Interviewer: The target is a WhiB family transcriptional regulator from Nonomuraea.

Target sequence: MKERTRWWDFAACVGTDPDLFYPTRDDSPAEALHICRICQVRTECLSHCLLHGETHGIWGGTTEAERDAIRQAVTECP

Starting binder: SMHRKLLYLADKASPSVGDAVANVILAIAEQLDFSSSELRMLIRRLRRFNQKSPTIRENIRELERMAQ

Here is the predicted structure of the unmutated complex.
């Protein structure tokens, strides 16, 4: 069973510029997504996002737009 | 069931969001106690996405480890 306490202490994004994970429309998400791809707590990060309804920013290797599309597809499940 | 919803997601989602779908499926599978059979069904669906993607390959590998 995975413990969720203090997963953020192990995130690959620790010590990076936090603005990378909140790109504006002129910014590419590529650098942040690359960091997330190698992050050892990527699944914990994304689980936190999904459970707590974080709507903005890059979480666990997903963009806001991607999460919106996924949410819509899940809502359409009969 | 969440398992059914994840299968539907994998079947319905555009290939353009395949990496994100794989990340979501793994994150949820880490939280829930899916059976080995349920995990293998998810793995089969993910193999329909771009297998040259490092993200898809890593997510499948992790799900396979969990299904052992």
């Amino acid at each position: 069973m995975k413990e969720r306490t203090r997963w953020w202490d192990f995130a690959a994004c620790v010590g990076t510029d936090p603005d990378l994970f909140y790109p504006t429309r002129d910014d590419s998400p590529a650098e942040a997504l690359h960091i997330c791809r190698i992050c050892q707590v990527r699944t914990e990060c994304l689980s936190h996002c999904l459970l707590h309804g974080e709507t903005h920013g890059i979480w666990g290797g997903t963009t806001e737009a991607e999460r919106d599309a996924i949410r819509q597809a899940v809502t359409e499940c009969p | 069931s969440m398992h059914r919803k994840l299968l539907y997601l994998a079947d319905k989602a555009s290939p353009s969001v395949g990496d994100a779908v794989a990340n979501v499926i793994l994150a949820i599978a880490e939280q829930l106690d899916f059976s080995s059979s349920e995990l293998r069904m998810l793995i089969r669906r993910l193999r329909r996405f771009n297998q040259k993607s490092p993200t898809i390959r890593e997510n499948i590998r992790e799900l396979e480890r969990m299904a052992q």

Designer: All structures and outcomes here are computed, not measured in an assay.

Interviewer: True or false: with V17->L and Q31->H, the binder is predicted to bind less well than the starting design.

Designer: False; it is predicted to bind better, and becomes the incumbent. Both edits sit in helix 2. The longer leucine keeps valine's contact with target E66 and reaches A69, while histidine adds a hydrogen bond to target S47, which glutamine only rested against. Binder A20 loses target T62. Either edit could account for the gain.

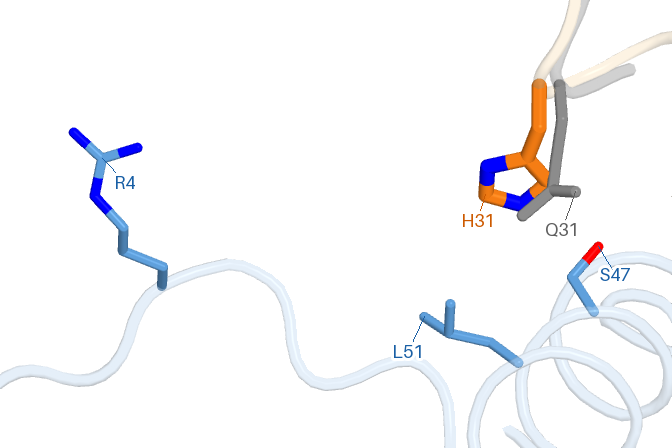
Q31->H near target S47 and L51, with the old side chain gray, the new one orange and target residues blue. Each close-up shows one of several predicted models, with close polar atoms joined by dashes; the text counts only contacts that most of the models share.

Interviewer: Can the mutant with R4->L and P54->R out-bind the incumbent?

Designer: No, it is predicted to fall far short. In helix 1, R4 hydrogen-bonds to the backbone of target P78; leucine's side chain cannot, and only grazes C77. Position 54, in helix 4, skims target R37 either way. The lost bond is a plausible cause, though the edits are not separated.

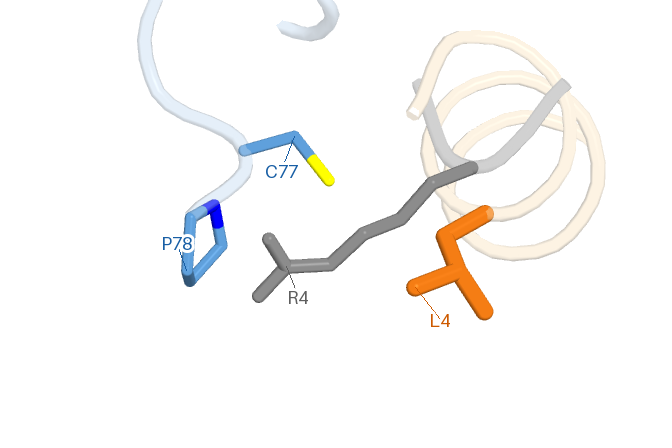
R4->L beside target C77 and P78.

Interviewer: Do I28->M and E58->D make a better or a worse binder?

Designer: Neither; predicted binding stays comparable, so the incumbent stands. Methionine, like isoleucine, only brushes target L50. In helix 4, the shorter aspartate loses the salt bridge to target R42. Binder H31 lets go of target S47, but V24 gains target L50, and A27 and E30 gain contacts with target T43, perhaps compensating.

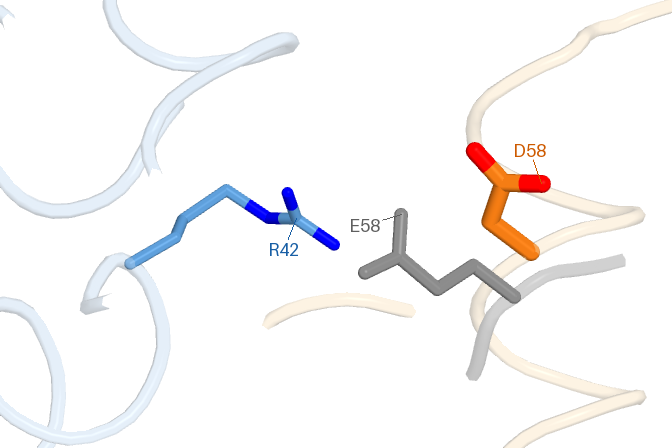
E58->D near target R42.

Interviewer: Does the mutant with N23->K and A27->G hold the target more tightly?

Designer: Seemingly not; its predicted grip is far looser, and no reliable pose emerges. In helix 2, N23 hydrogen-bonds to target R42, while A27 sits against target L46 and bonds through its backbone to S47. Lysine might repel the arginine, and glycine might weaken both packing and helix.

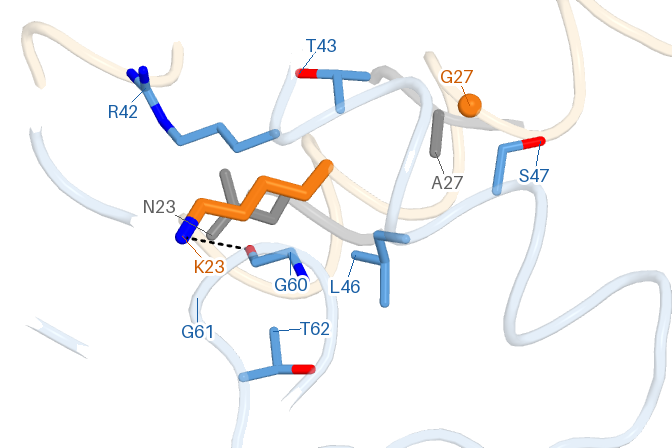
N23->K and A27->G near target R42, L46 and S47.

Interviewer: Would ordering D33->G with E58->D give me a better binder?

Designer: Yes, a better one by prediction, and our new incumbent. Loop position 33 has no lasting target contact before or after. Again the salt bridge to target R42 goes, H31 leaves target S47, and A27 and E30 gain contacts with target T43; E30 also nears the like-charged target E44. Similar shifts came with a tie earlier, so contacts don't explain the gain. Glycine may ease the loop's turn.

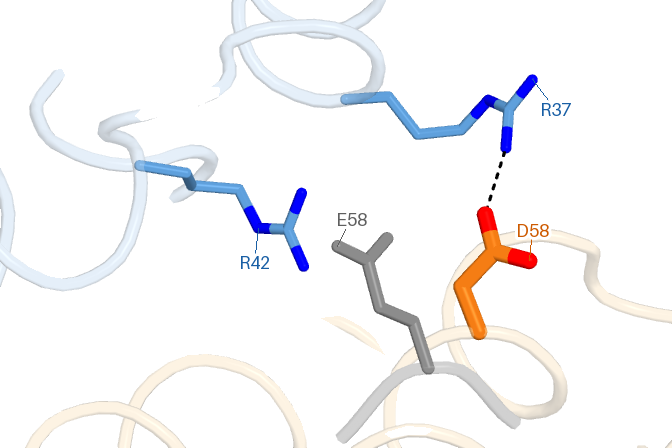
E58->D near target R37 and R42.

Interviewer: How does the mutant with A20->L and A27->W compare in affinity?

Designer: Its predicted affinity is far below the incumbent's, and it finds no convincing pose. Both alanines in helix 2 lie close against the target, A20 at E66 and A27 at T43 and L46. Bulkier groups probably don't fit.

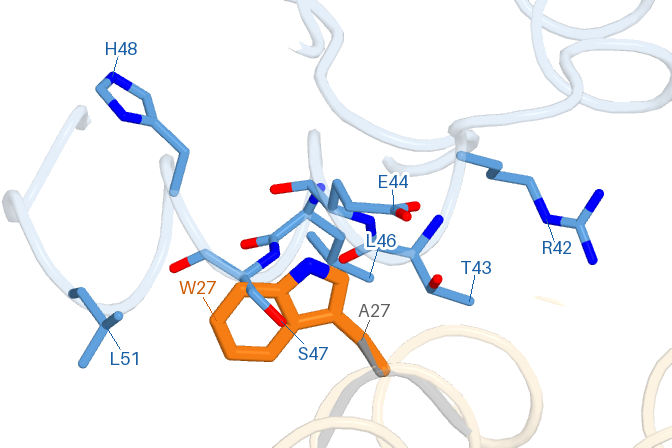
A27->W, laid onto the earlier design's pose, near target T43, L46 and S47.

Interviewer: True or false: with E30->L and D58->N, the binder falls behind the incumbent.

Designer: True, it is predicted to bind far less well. Leucine still touches target T43 but cannot hydrogen-bond to it, and escaping the charge of target E44 brings no rescue. Position 58 stays out of steady contact. Binder N23 also loses its bond to the target G61 backbone and A27 leaves T43, suggesting that helix 2 shifts.

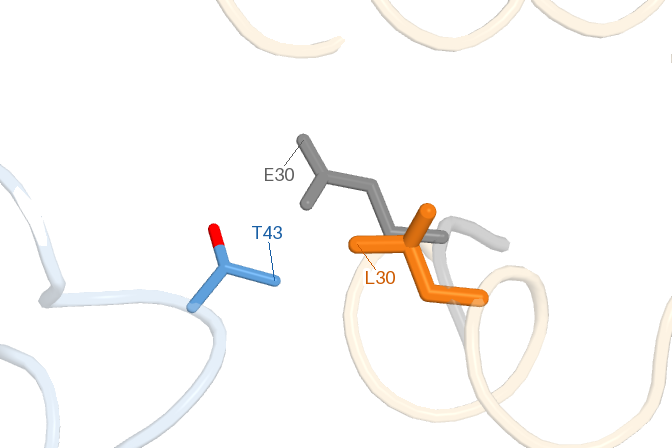
E30->L beside target T43.

Interviewer: Can A20->F with I28->V out-bind the incumbent?

Designer: No, it falls far short in the prediction, with no trustworthy pose. A ring where A20 meets target E66 probably crowds the interface, though shortening I28, which now rests on target L50, may also cost something.

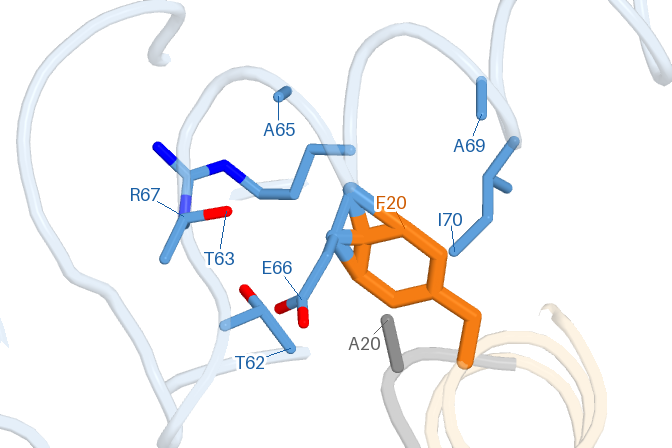
A20->F near target T62, E66 and I70.

Interviewer: Is the binder better or worse with L9->V and E30->I?

Designer: Much worse, as modelled. In helix 1, L9 lies against target I70 and V74; the shorter valine trades I70 for A73. Isoleucine touches target T43 without a hydrogen bond, and again N23 loses target G61 and A27 loses T43. That repetition suggests position 30 needs a polar group.

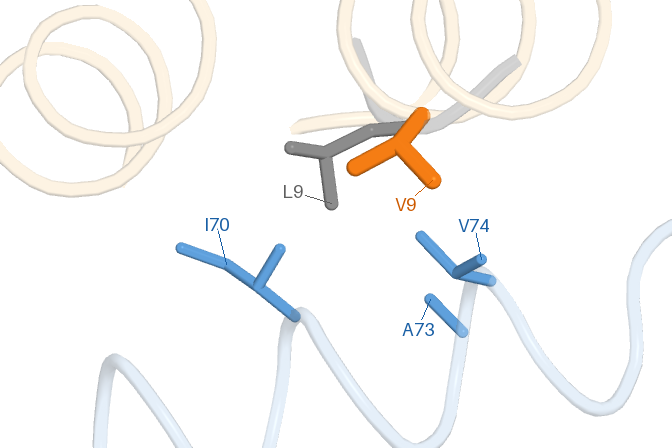
L9->V near target I70, A73 and V74.

Interviewer: Do K5->M and L17->H tighten the hold?

Designer: Seemingly not; the predicted hold is far weaker. Methionine in helix 1 keeps lysine's contacts with target V74 and C77 but lacks its charge. Histidine keeps target E66 and loses A69, while binder A20 regains target T62. These small changes explain little of so large a drop.

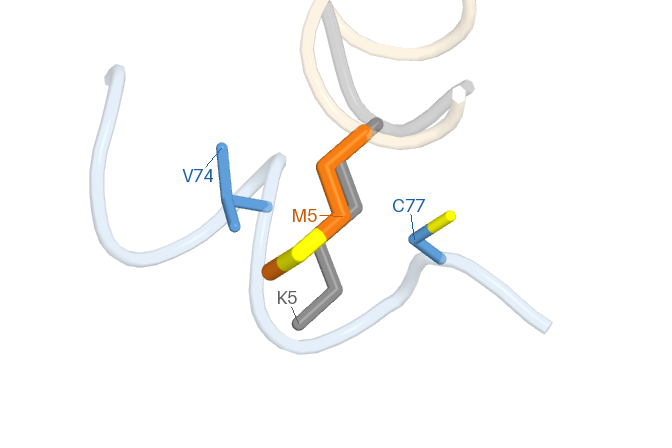
K5->M beside target V74 and C77.

Interviewer: Would ordering Y8->F with H31->F get me a better binder?

Designer: No, a predicted equivalent, so the incumbent stays. In helix 1, phenylalanine covers target E76, C77 and P78 as tyrosine does, suggesting the hydroxyl is dispensable. F31 settles against target L51, which histidine only grazed, with no net gain.

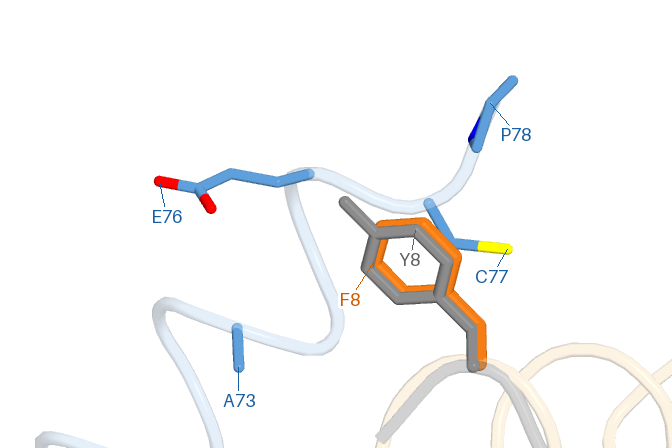
Y8->F against target E76, C77 and P78.

Interviewer: Where does the affinity of L17->Q with L26->G stand?

Designer: Far below the incumbent's, by prediction. Polar glutamine gives up target E66 and only brushes A69. Glycine in helix 2 all but loses leucine's contact with target T43. Binder V21 also leaves target I70, and E30 loses its bond to T43. Thinner packing along the helix is the likely problem.

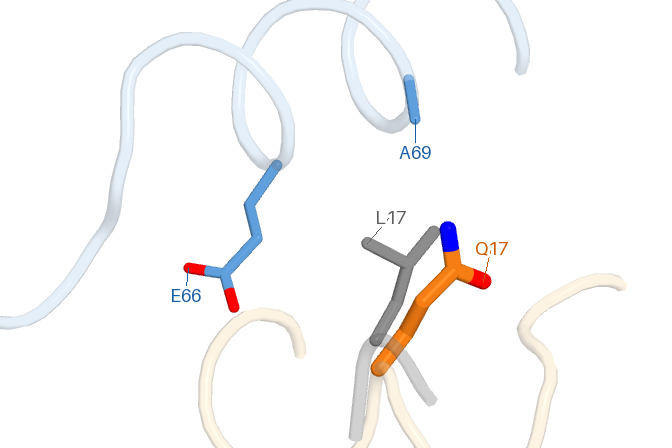
L17->Q near target E66 and A69.

Interviewer: True or false: with A20->L and D58->Q, the binder no longer matches the incumbent.

Designer: True; predicted binding is far weaker, and no dependable pose appears. D58 has no steady contact to lose, whereas A20 nestles against target E66. Every mutant enlarging A20 has lost its pose, which points to limited room, although each carries another edit.

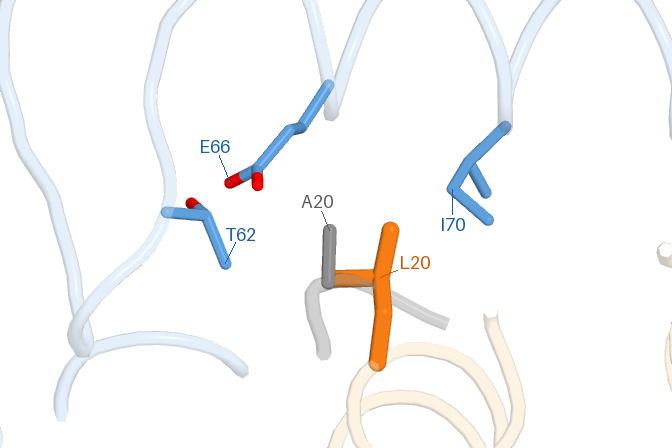
A20->L near target T62, E66 and I70.

Interviewer: Can L17->A with I28->A out-bind the incumbent?

Designer: No, it is predicted to trail by a long way. The alanines appear too short: position 17 loses target E66 and A69, and position 28 loses target L50. Binder L9 and V21 also lose contacts, with target V74 and I70 respectively. Gains elsewhere, including a salt bridge from binder K12 to target E76, don't compensate.

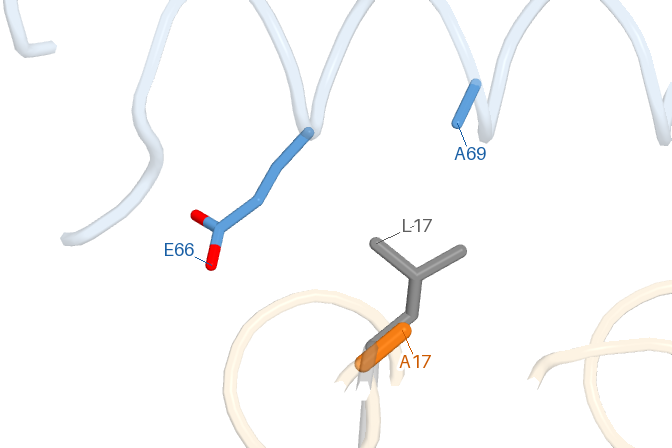
L17->A near target E66 and A69.

Interviewer: Do K5->I and A27->V make it better or worse?

Designer: Far worse in the prediction. Isoleucine keeps target V74 but loses C77. Valine fits against target T43, L46 and S47, yet the backbone bond to S47 disappears. Binder N23, V24 and L26 lose target G61, L46 and T43 respectively, as though the branched side chain props helix 2 away.

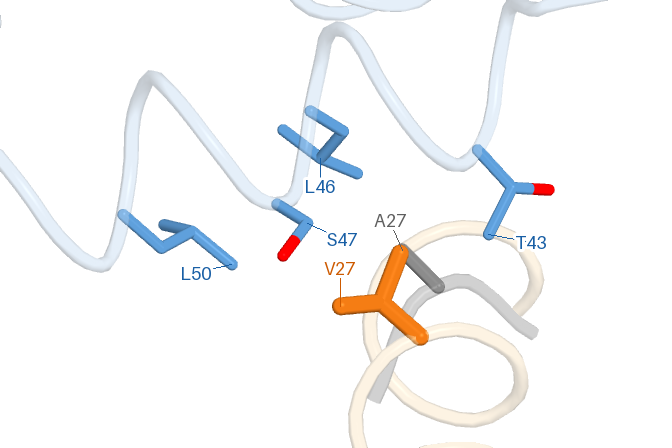
A27->V against target T43, L46 and S47.

Interviewer: Does the mutant with R4->N and Y8->R grip more tightly?

Designer: Seemingly not; its computed grip loosens greatly. The shorter asparagine loses the bond to the target P78 backbone. R8 takes over that bond and still touches C77, but gives up the ring's packing on E76 and P78. Relocating the bond apparently isn't enough.

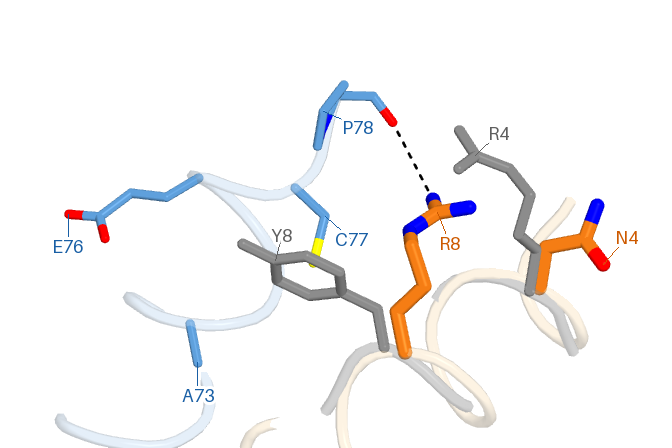
Y8->R and R4->N near target E76, C77 and P78.

Interviewer: Would ordering A27->E with N59->R give me a better binder?

Designer: No, a far worse one by prediction, without a credible pose. N59, in helix 4, only skims target R42, and arginine would bring a like charge there. Glutamate probably overfills alanine's space against target T43 and L46, putting a charge beside a hydrophobic residue.

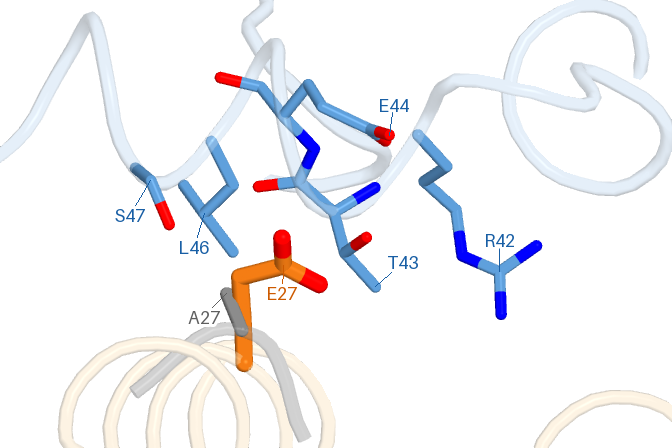
A27->E, laid onto the earlier design's pose, near target T43, L46 and S47.

Interviewer: Which design is best overall?

Designer: The incumbent carrying V17->L, Q31->H, D33->G and E58->D. It is predicted to bind far better than the starting design, with a confidently modelled interface.

Final sequence: SMHRKLLYLADKASPSLGDAVANVILAIAEHLGFSSSELRMLIRRLRRFNQKSPTIRDNIRELERMAQ

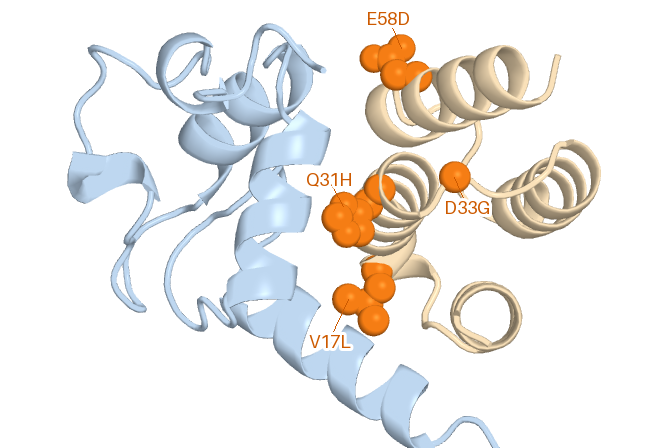
The whole final complex, target pale blue and binder pale orange, with side chains that differ from the start as orange spheres.

Interviewer: What does this target want from a binder?

Designer: The edits came in pairs, so each preference is an inference. On helix 1, the predictions favor R4 bonding to target P78, K5 and L9 against the surface around target V74, and an aromatic ring at position 8.

On helix 2, they favor alanine at 20 and 27, where space looks tight, and hydrophobic side chains at 17, 26 and 28 long enough to reach target A69, T43 and L50. V21 and V24 complete the packing on target I70 and L46. N23 supplies hydrogen bonds to target R42 and G61, and E30 one to T43. Position 31 looks tolerant, and the salt bridge from position 58 dispensable.

They weigh against enlarging either alanine, putting glycine at 26 or 27, trimming the hydrophobic contacts, and replacing R4 or E30 with hydrophobic residues.